# Reading a nanobody interface on a Vagococcus DUF2187 protein

The target was a DUF2187 domain-containing protein from Vagococcus, possibly just one domain of it. The binding site spanned several strands and their neighbouring loops and helices, mixing hydrophobic side chains with charged ones.

Target sequence: MFRPTKKAVSEEGVAFTPETPVTFVHDGEVESGTVFKQLTNSAIIEIDETEDNDNLMFQSEGKLVVSYDDLHIKKD

The binder was a 125-residue nanobody that reached the site with all three CDR loops. Numbering runs sequentially along each chain, without an antibody scheme.

Starting nanobody: EVQLLESGGGLVQPGGSLRLSCAASGRTFGTSAMGWFRQAPGKGREFVATILWFGGHAYYGDSVKGRFTISRDNSKNTAYLQMNSLRAEDTAVYYCAAQGVSLGDPDDEEGYKYWGQGTQVTVSS

A model of the two together, with the target as the first chain:
Amino acid sequence: MFRPTKKAVSEEGVAFTPETPVTFVHDGEVESGTVFKQLTNSAIIEIDETEDNDNLMFQSEGKLVVSYDDLHIKKD
Amino acid sequence: EVQLLESGGGLVQPGGSLRLSCAASGRTFGTSAMGWFRQAPGKGREFVATILWFGGHAYYGDSVKGRFTISRDNSKNTAYLQMNSLRAEDTAVYYCAAQGVSLGDPDDEEGYKYWGQGTQVTVSS
Repeated sequence: MFRPTKKAVSEEGVAFTPETPVTFVHDGEVESGTVFKQLTNSAIIEIDETEDNDNLMFQSEGKLVVSYDDLHIKKD
Repeated sequence: EVQLLESGGGLVQPGGSLRLSCAASGRTFGTSAMGWFRQAPGKGREFVATILWFGGHAYYGDSVKGRFTISRDNSKNTAYLQMNSLRAEDTAVYYCAAQGVSLGDPDDEEGYKYWGQGTQVTVSS
């Protein structure tokens, strides 16, 4: 059985499986979220709402496409 | 409710250049990808180029790579497509498109909810 070739996750994205907690930096602030879906070179992130990120949550409607280059797996 | 306002099409000779612009209005901040698809007469819609809101990563179709450059000014919610070294096969209607809440791979039109009216680009001697 092979994986679909059109949508194969790149080498950089293999570790960012669905439900993996992640962080990324937006406007100098560390944001966190959860991988909703892996794409080829990026992931759809469901962003954690905080007291300080209402503008990001409004602009993104809670989800954002983020390149794997900009994602970090959150430990613990 | 996003509206895409396109400009820049026209007629140009082979080897020439054009610059397309697409300004998004309404609640558009945070649309994850914005770019262009094109459709030539009698053909299906083809991915041209797109650029992510977050991080500014750009993606290009194989047929335009190296000749077209996409850029984005997030403060103006505007994307630009610089088309150089134009060829007759680039003749098409170019549609600006933006992803909404239906997110997907940047080169997959299924993830794009908002579409401009289209602008004709004609490359002819």

All structures, and all judgments of whether an edit strengthened, weakened or preserved binding, were computed rather than measured. Each mutant was built from and compared with the parent sequence, the best design up to that point. Edits came in pairs, so their individual effects could only be inferred.

## The target's strands and the loops facing them

L52S and F54N changed CDR2, where Leu52 touched the target's Val65 and Phe54 lay against its Phe24, Val25, His26, Leu64, Val66 and Asp70. The pair produced about equivalent predicted binding, and the parent sequence stayed. Ser52 made no steady contact, while Asn54 hydrogen-bonded to the target's Asp70. The binder shifted, and new hydrogen bonds from its Trp53 and Tyr59 may have offset the lost packing.

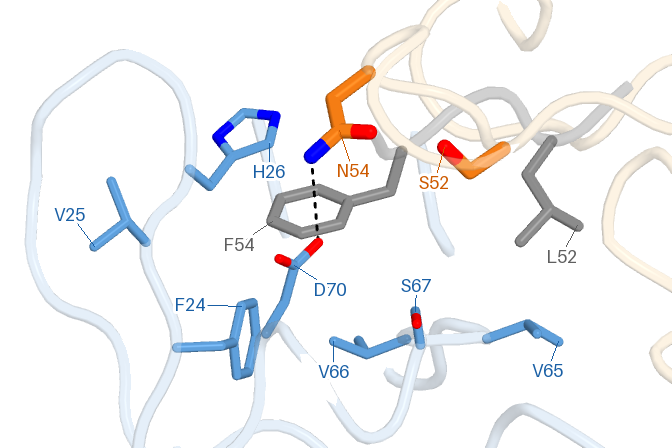
L52S and F54N near the target's Phe24, His26, Val65 and Asp70, with old side chains gray, new ones orange and target residues blue. Dashes in these pictures mark polar contacts in a single prediction; only those that persist from model to model count as bonds in the text.

S102L and L103D altered CDR3. Ser102 had no steady contact, whereas Leu103 covered the target's Ile44, Lys63, Leu64 and Val65. Calculations indicated that the edits strongly favored complex formation, and both were carried forward. Leu102 took over that patch, and the backbone of Asp103 hydrogen-bonded to the target's Lys37. The pair probably kept the hydrophobic surface covered while bringing a negative charge near the lysine.

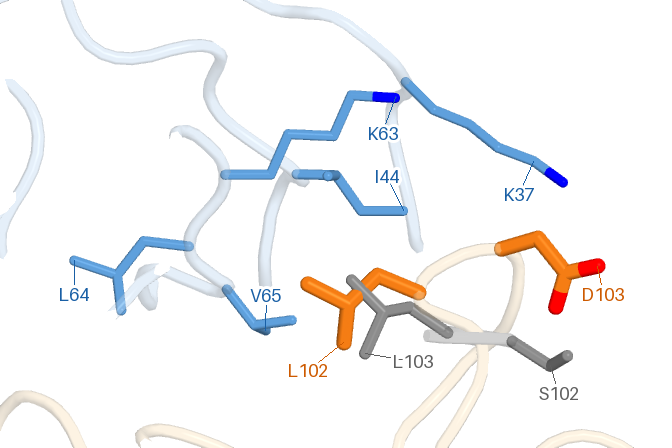
S102L and L103D beside the target's Lys37, Ile44, Lys63, Leu64 and Val65, with the old binder laid onto the new pose.

Q99F and P106L replaced CDR3 residues that only grazed the target, Gln99 at Val65 and Pro106 at Ser42. Carrying them, the binder was predicted to attach more firmly, and this mutant became the parent sequence. Phe99 packed against the target's Leu39 and Val65, while Leu106 lightly brushed the same area. Burying more nonpolar surface was the likely benefit.

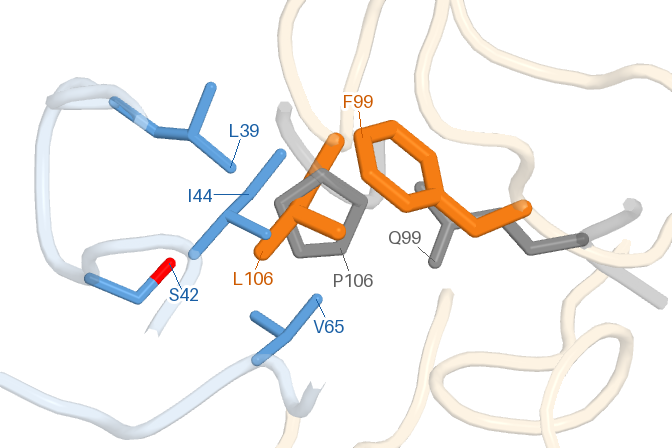
Q99F and P106L near the target's Leu39, Ser42, Ile44 and Val65.

## The target's Gln59 and Asp70 regions

R27H removed a CDR1 salt bridge with the target's Glu61, and E110W replaced a CDR3 glutamate that scarcely reached its Arg3. Compared with the parent sequence, they produced tighter predicted binding, and both were kept. His27 rested on the target's Gln59, the binder's Thr28 formed a backbone hydrogen bond with that residue, and its Leu106 settled onto the target's Val65. A better-seated CDR1 may have outweighed the salt bridge. Trp110 had no steady contact to explain any contribution.

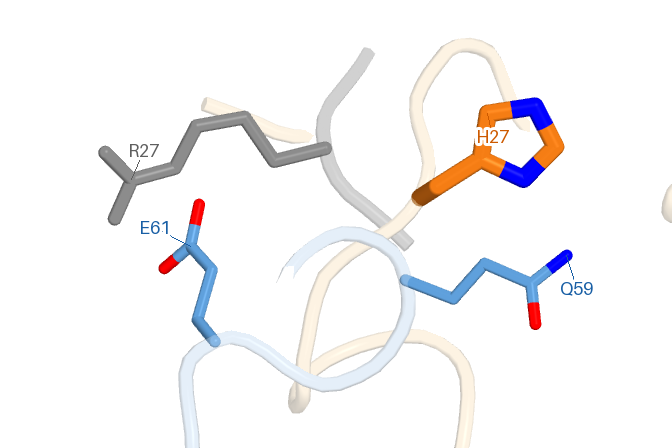
R27H beside the target's Gln59 and Glu61.

F54Y added a hydroxyl to the ring lying between the target's Phe24 and Leu64, and G55I enlarged a glycine just within reach of its Asp70. Calculations indicated that this disfavored complex formation, so neither was kept. Tyr54 moved to hydrogen-bond with the target's Gln59 and Ser60 backbone, and Ile55 occupied part of the vacated surface. The binder's His27 and Thr28 lost their hold on Gln59, suggesting that the rearrangement came at CDR1's expense.

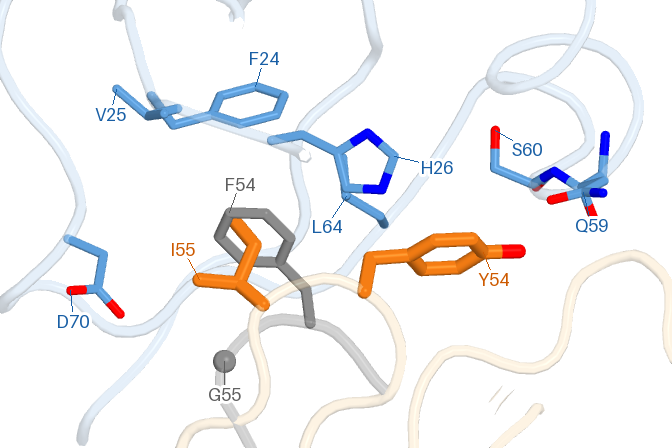
F54Y and G55I among the target's Phe24, His26, Gln59, Ser60, Leu64 and Asp70.

H57R changed a histidine that touched the target's Ser67 and hydrogen-bonded to its Asp70, while L106E changed the leucine on its Leu39 and Val65. With these edits, the binder was expected to attach far less firmly, and they were dropped. Arg57 formed a salt bridge with Asp70, but Glu106 left the hydrophobic patch, the pose shifted and CDR1 lost backbone bonds. An added ion pair apparently could not repay those losses.

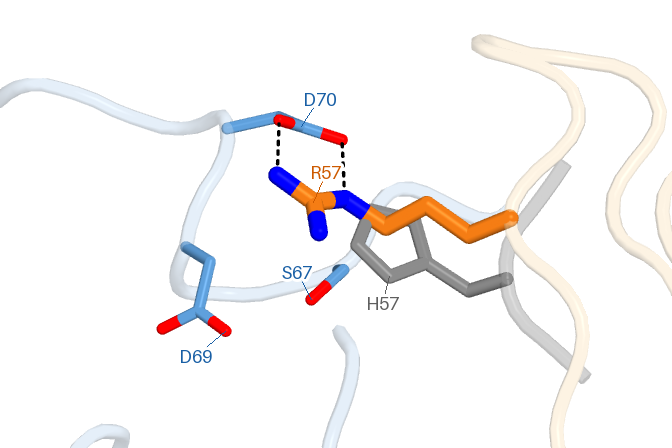
H57R near the target's Ser67, Asp69 and Asp70.

## The surface around the target's Val65

F29S and F99R replaced two aromatic rings. In the parent sequence, Phe29 now covered the target's Ile44, Lys63, Leu64 and Val65 and shared a backbone bond with its Ser60, while Phe99 touched its Leu39, Ile44 and Val65. The pair produced much looser predicted binding and was discarded. Ser29 lay instead by the target's Gln59 and Glu61, and Arg99 made only glancing contact. Polar side chains were probably poor covers for this greasy surface.

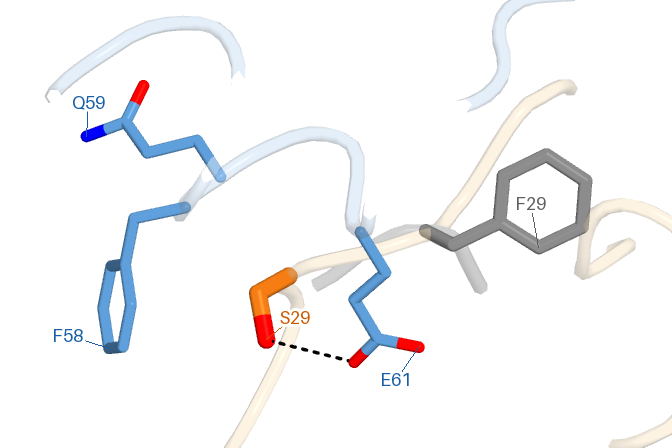
F29S near the target's Phe58, Gln59 and Glu61, with the old binder laid onto the new pose.

S32Y enlarged a serine hydrogen-bonded to the target's Val65 backbone, and H57N replaced the histidine at its Ser67 and Asp70. Calculations indicated that they strongly disfavored complex formation, and the parent sequence stood. Tyr32 packed along the target's Lys63 to Val65, and Asn57 still touched Ser67, but both hydrogen bonds vanished. The bulky ring may also have crowded CDR1, which lost contacts at His27 and Thr28.

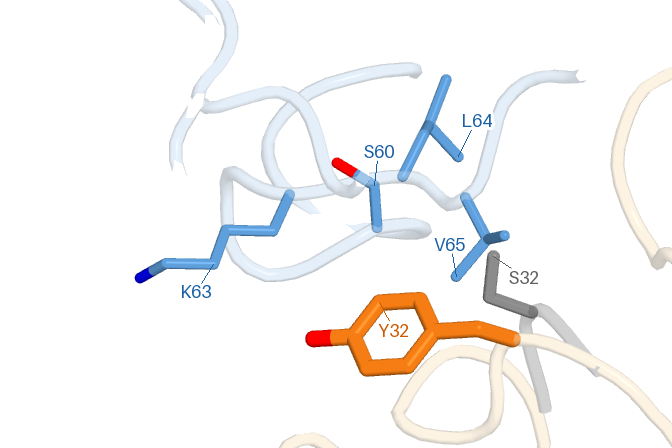
S32Y against the target's Ser60, Lys63, Leu64 and Val65.

F29K changed the ring on the target's Ile44 patch, and D103L removed an aspartate that by now formed a salt bridge with its Lys37. Carrying both, the binder was predicted to attach much less firmly, so neither was retained. Lys29 lay against the target's Phe58 and Gln59, and Leu103 hardly met Lys37. The mutant seemed to have sacrificed hydrophobic burial and charge pairing together.

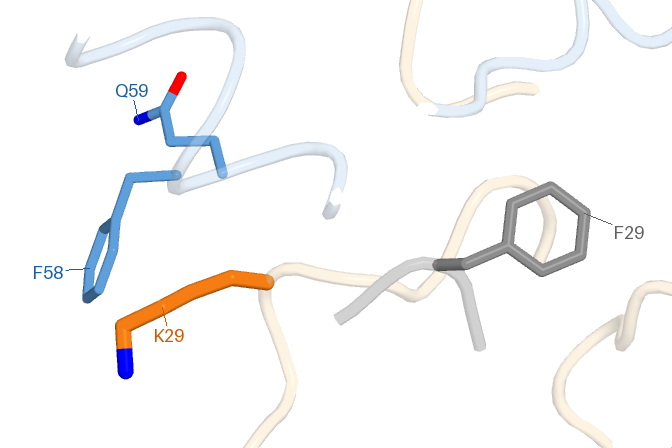
F29K near the target's Phe58 and Gln59, with the old binder laid onto the new pose.

## The target's Lys7 and Lys37

Y59F removed the hydroxyl from a tyrosine on the target's Asn41, and D107F replaced the salt-bridge partner of its Lys7. Relative to the parent sequence, they produced looser predicted binding and were set aside. Both new rings touched the same partners as before. Phe107 could not balance the lysine's charge, however, which was a plausible cost, and the binder's Phe99 lost contact with the target's Leu39.

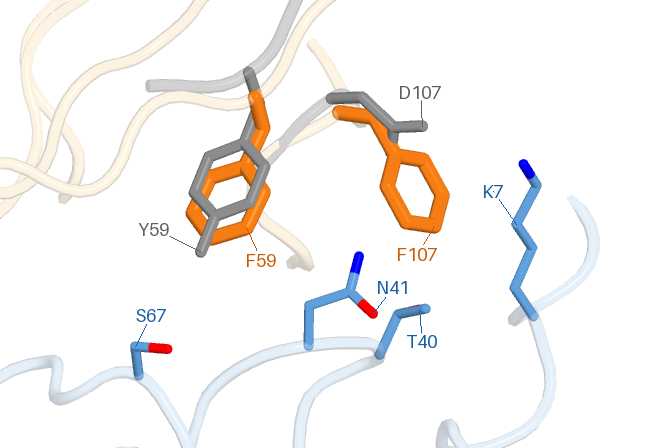
Y59F and D107F near the target's Lys7, Thr40, Asn41 and Ser67.

L102R and D103N both faced the target's Lys37, which Leu102 now held through its backbone and Asp103 through its charge. Calculations indicated that the pair disfavored complex formation, and it was dropped. Arg102 preserved the backbone bond, but Asn103 only skimmed the lysine. Neutralizing the acid and adding a positive neighbour probably made this loop a poorer electrostatic match.

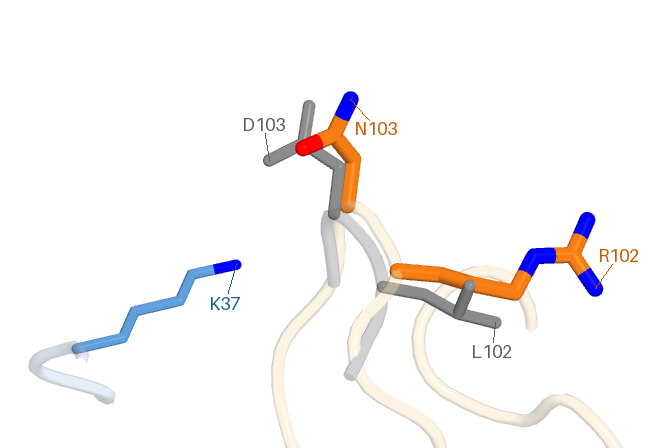
L102R and D103N beside the target's Lys37.

## The target's Phe24 and Leu39 patches

F54Y returned, again changing the ring by the target's Phe24, this time with F99M at the ring on its Leu39, Ile44 and Val65. The binder carrying them was expected to attach less firmly, and the parent sequence remained. Tyr54 kept phenylalanine's contacts and added a hydrogen bond to the target's Val25 backbone. Met99 only brushed Val65, and the binder's Leu106 lost that contact, making thinner CDR3 packing the likelier cause.

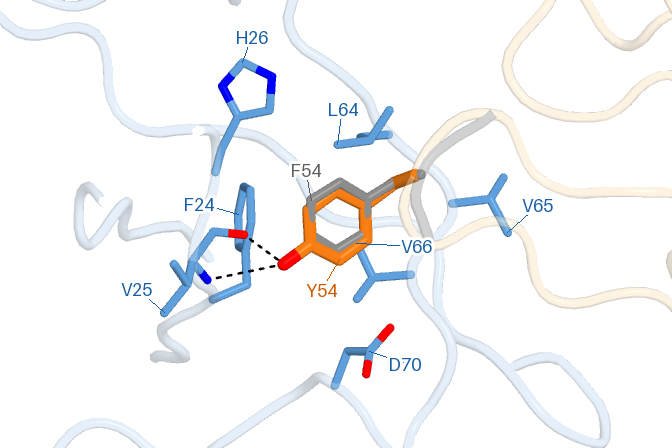
F54Y among the target's Phe24, Val25, His26, Leu64, Val66 and Asp70.

F29L and L106I kept both positions hydrophobic, replacing the ring on the target's Ile44 patch and the leucine on its Leu39 and Val65. They produced looser predicted binding than the parent sequence and were not kept. Leu29 merely grazed the target's Gln59, and Ile106 sat loosely over its patch. Shape evidently mattered as well as hydrophobicity, since isoleucine branches closer to the backbone and leucine lacks a broad ring.

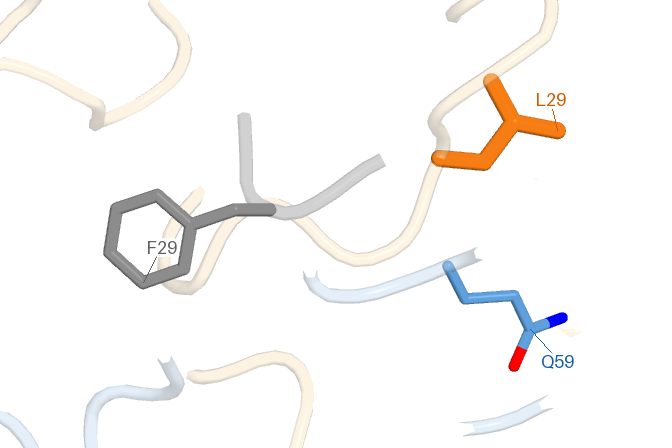
F29L near the target's Gln59, with the old binder laid onto the new pose.

D103H replaced the acid paired with the target's Lys37, and L106R replaced the leucine on its Leu39 and Val65. Calculations indicated that they strongly disfavored complex formation, and both were discarded. No reliable pose emerged, so new contacts could not be assigned. Losing an ion pair while placing a charge on nonpolar surface was only a tentative explanation.

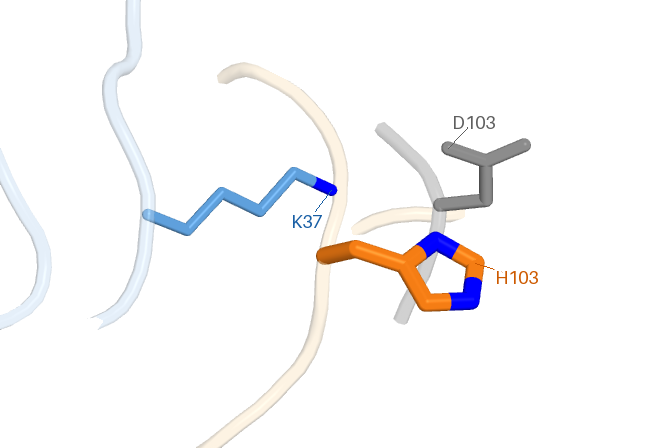
D103H beside the target's Lys37, with the mutant laid onto the earlier design's pose.

S32L and L106F enlarged the serine bonded to the target's Val65 backbone and the leucine on its Leu39 and Val65. With them, the binder was predicted to attach far less firmly, leaving the parent sequence in place. Both new side chains packed against the target, but Leu32 could not supply serine's hydrogen bond, and CDR1 lost other contacts. As with tyrosine, bulk at binder position 32 may have unseated the loop.

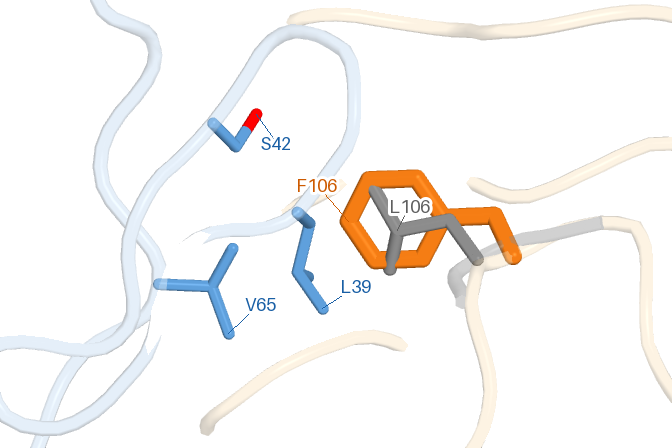
L106F against the target's Leu39, Ser42 and Val65.

L106P and W110E restored two starting residues, replacing the leucine on the target's Leu39 and Val65 and a tryptophan with no steady contact. The reversions produced much looser predicted binding and were dropped. Pro106 reached only Leu39, Glu110 held nothing steadily, and the binder's Phe29 and Ser32 lost hydrogen bonds. Reduced packing was a plausible cause, although an indirect role for Trp110 remained possible.

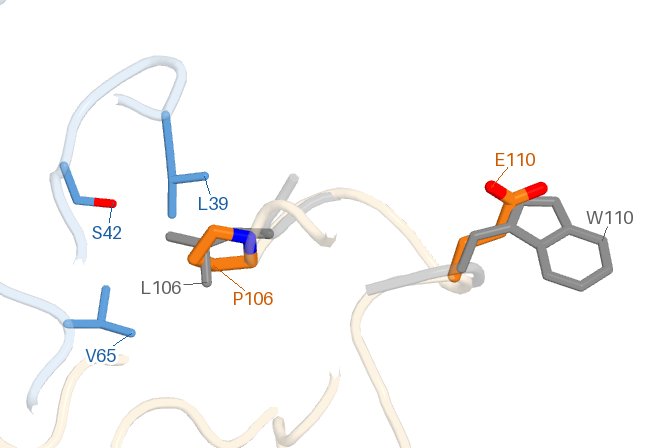
L106P and W110E, shown with the target's Leu39, Ser42 and Val65.

## The CDR1 edge and its neighbours

T28E changed a threonine that touched the target's Glu61 and shared a backbone bond with its Gln59, while D107G removed the partner of its Lys7. Calculations indicated that the pair disfavored complex formation, so it was not adopted. Glu28 sat close to the like-charged Glu61, and Gly107 made no steady contact. Repulsion at one edge and a missing salt bridge at another could both have contributed.

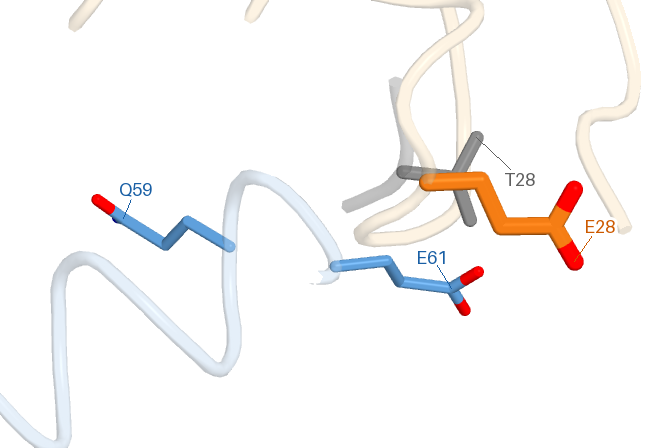
T28E beside the target's Gln59 and Glu61.

F29Y added a hydroxyl to the ring on the target's Ile44 patch, and L52Y enlarged a leucine touching its Val65 and Ser67. Carrying these, the binder was expected to attach much less firmly, and neither was kept. Tyr52 gained a hydrogen bond to the target's Ser42, but Tyr29 lay away from the patch, on Gln59. Its hydroxyl may have been too costly to bury, or the larger Tyr52 may have disturbed the fit.

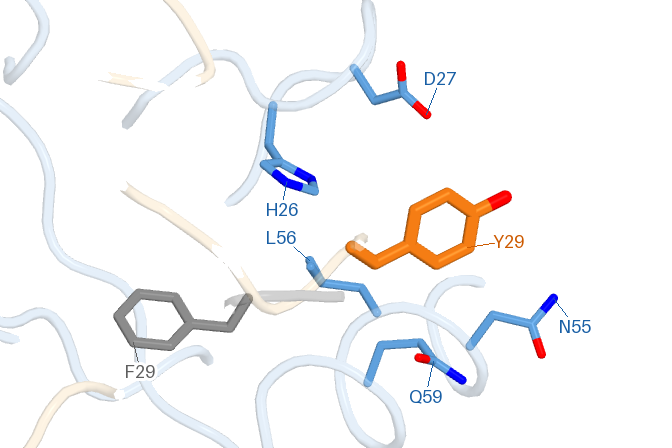
F29Y near the target's His26, Leu56 and Gln59, with the old binder laid onto the new pose.

G55S altered the glycine near the target's Asp70, and F99M again replaced the ring on its Leu39, Ile44 and Val65. They produced far looser predicted binding, and the parent sequence was retained. Without a trustworthy pose, contacts offered no explanation. F99M had fared less badly alongside F54Y, hinting that CDR2 needed glycine's flexibility at position 55.

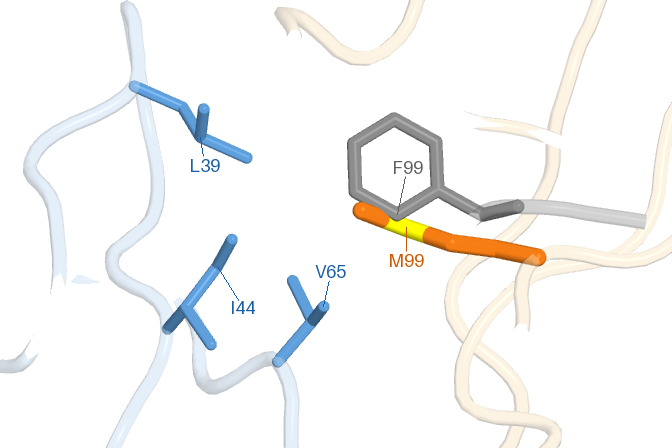
F99M near the target's Leu39, Ile44 and Val65.

## What this target wants from a binder

The best design carried R27H, Q99F, S102L, L103D, P106L and E110W. It was predicted to bind far better than the starting nanobody, with a confidently modelled interface.

Best design: EVQLLESGGGLVQPGGSLRLSCAASGHTFGTSAMGWFRQAPGKGREFVATILWFGGHAYYGDSVKGRFTISRDNSKNTAYLQMNSLRAEDTAVYYCAAFGVLDGDLDDEWGYKYWGQGTQVTVSS

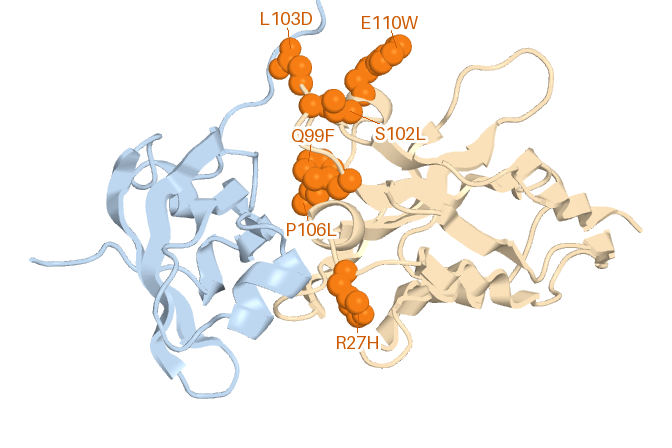
The whole final complex, with the target pale blue, the binder pale orange and side chains that differ from the start as orange spheres.

The predictions favored well-fitted nonpolar cover for the target's Leu39, Ile44, Leu64 and Val65, supplied by the binder's Phe29, Phe99 and Leu106. The binder's Trp53 and Phe54 covered the adjoining surface around the target's His26, although an earlier parent sequence tolerated Asn54 together with Ser52.

Around that core, the predictions favored acids at binder positions 103 and 107, facing the target's Lys37 and Lys7. They also favored a small hydrogen-bonding Ser32, His57 at the target's Asp70, Gly55, and a CDR1 backbone able to pair with the target's Gln59 and Ser60.

They argued against charges on the hydrophobic core, bulk at binder position 32, an acid beside the target's Glu61, and even conservative replacements at binder positions 29, 99 and 106. Because edits were paired, these preferences remained inferences, but a new contact seldom improved predicted binding when established ones were lost around it.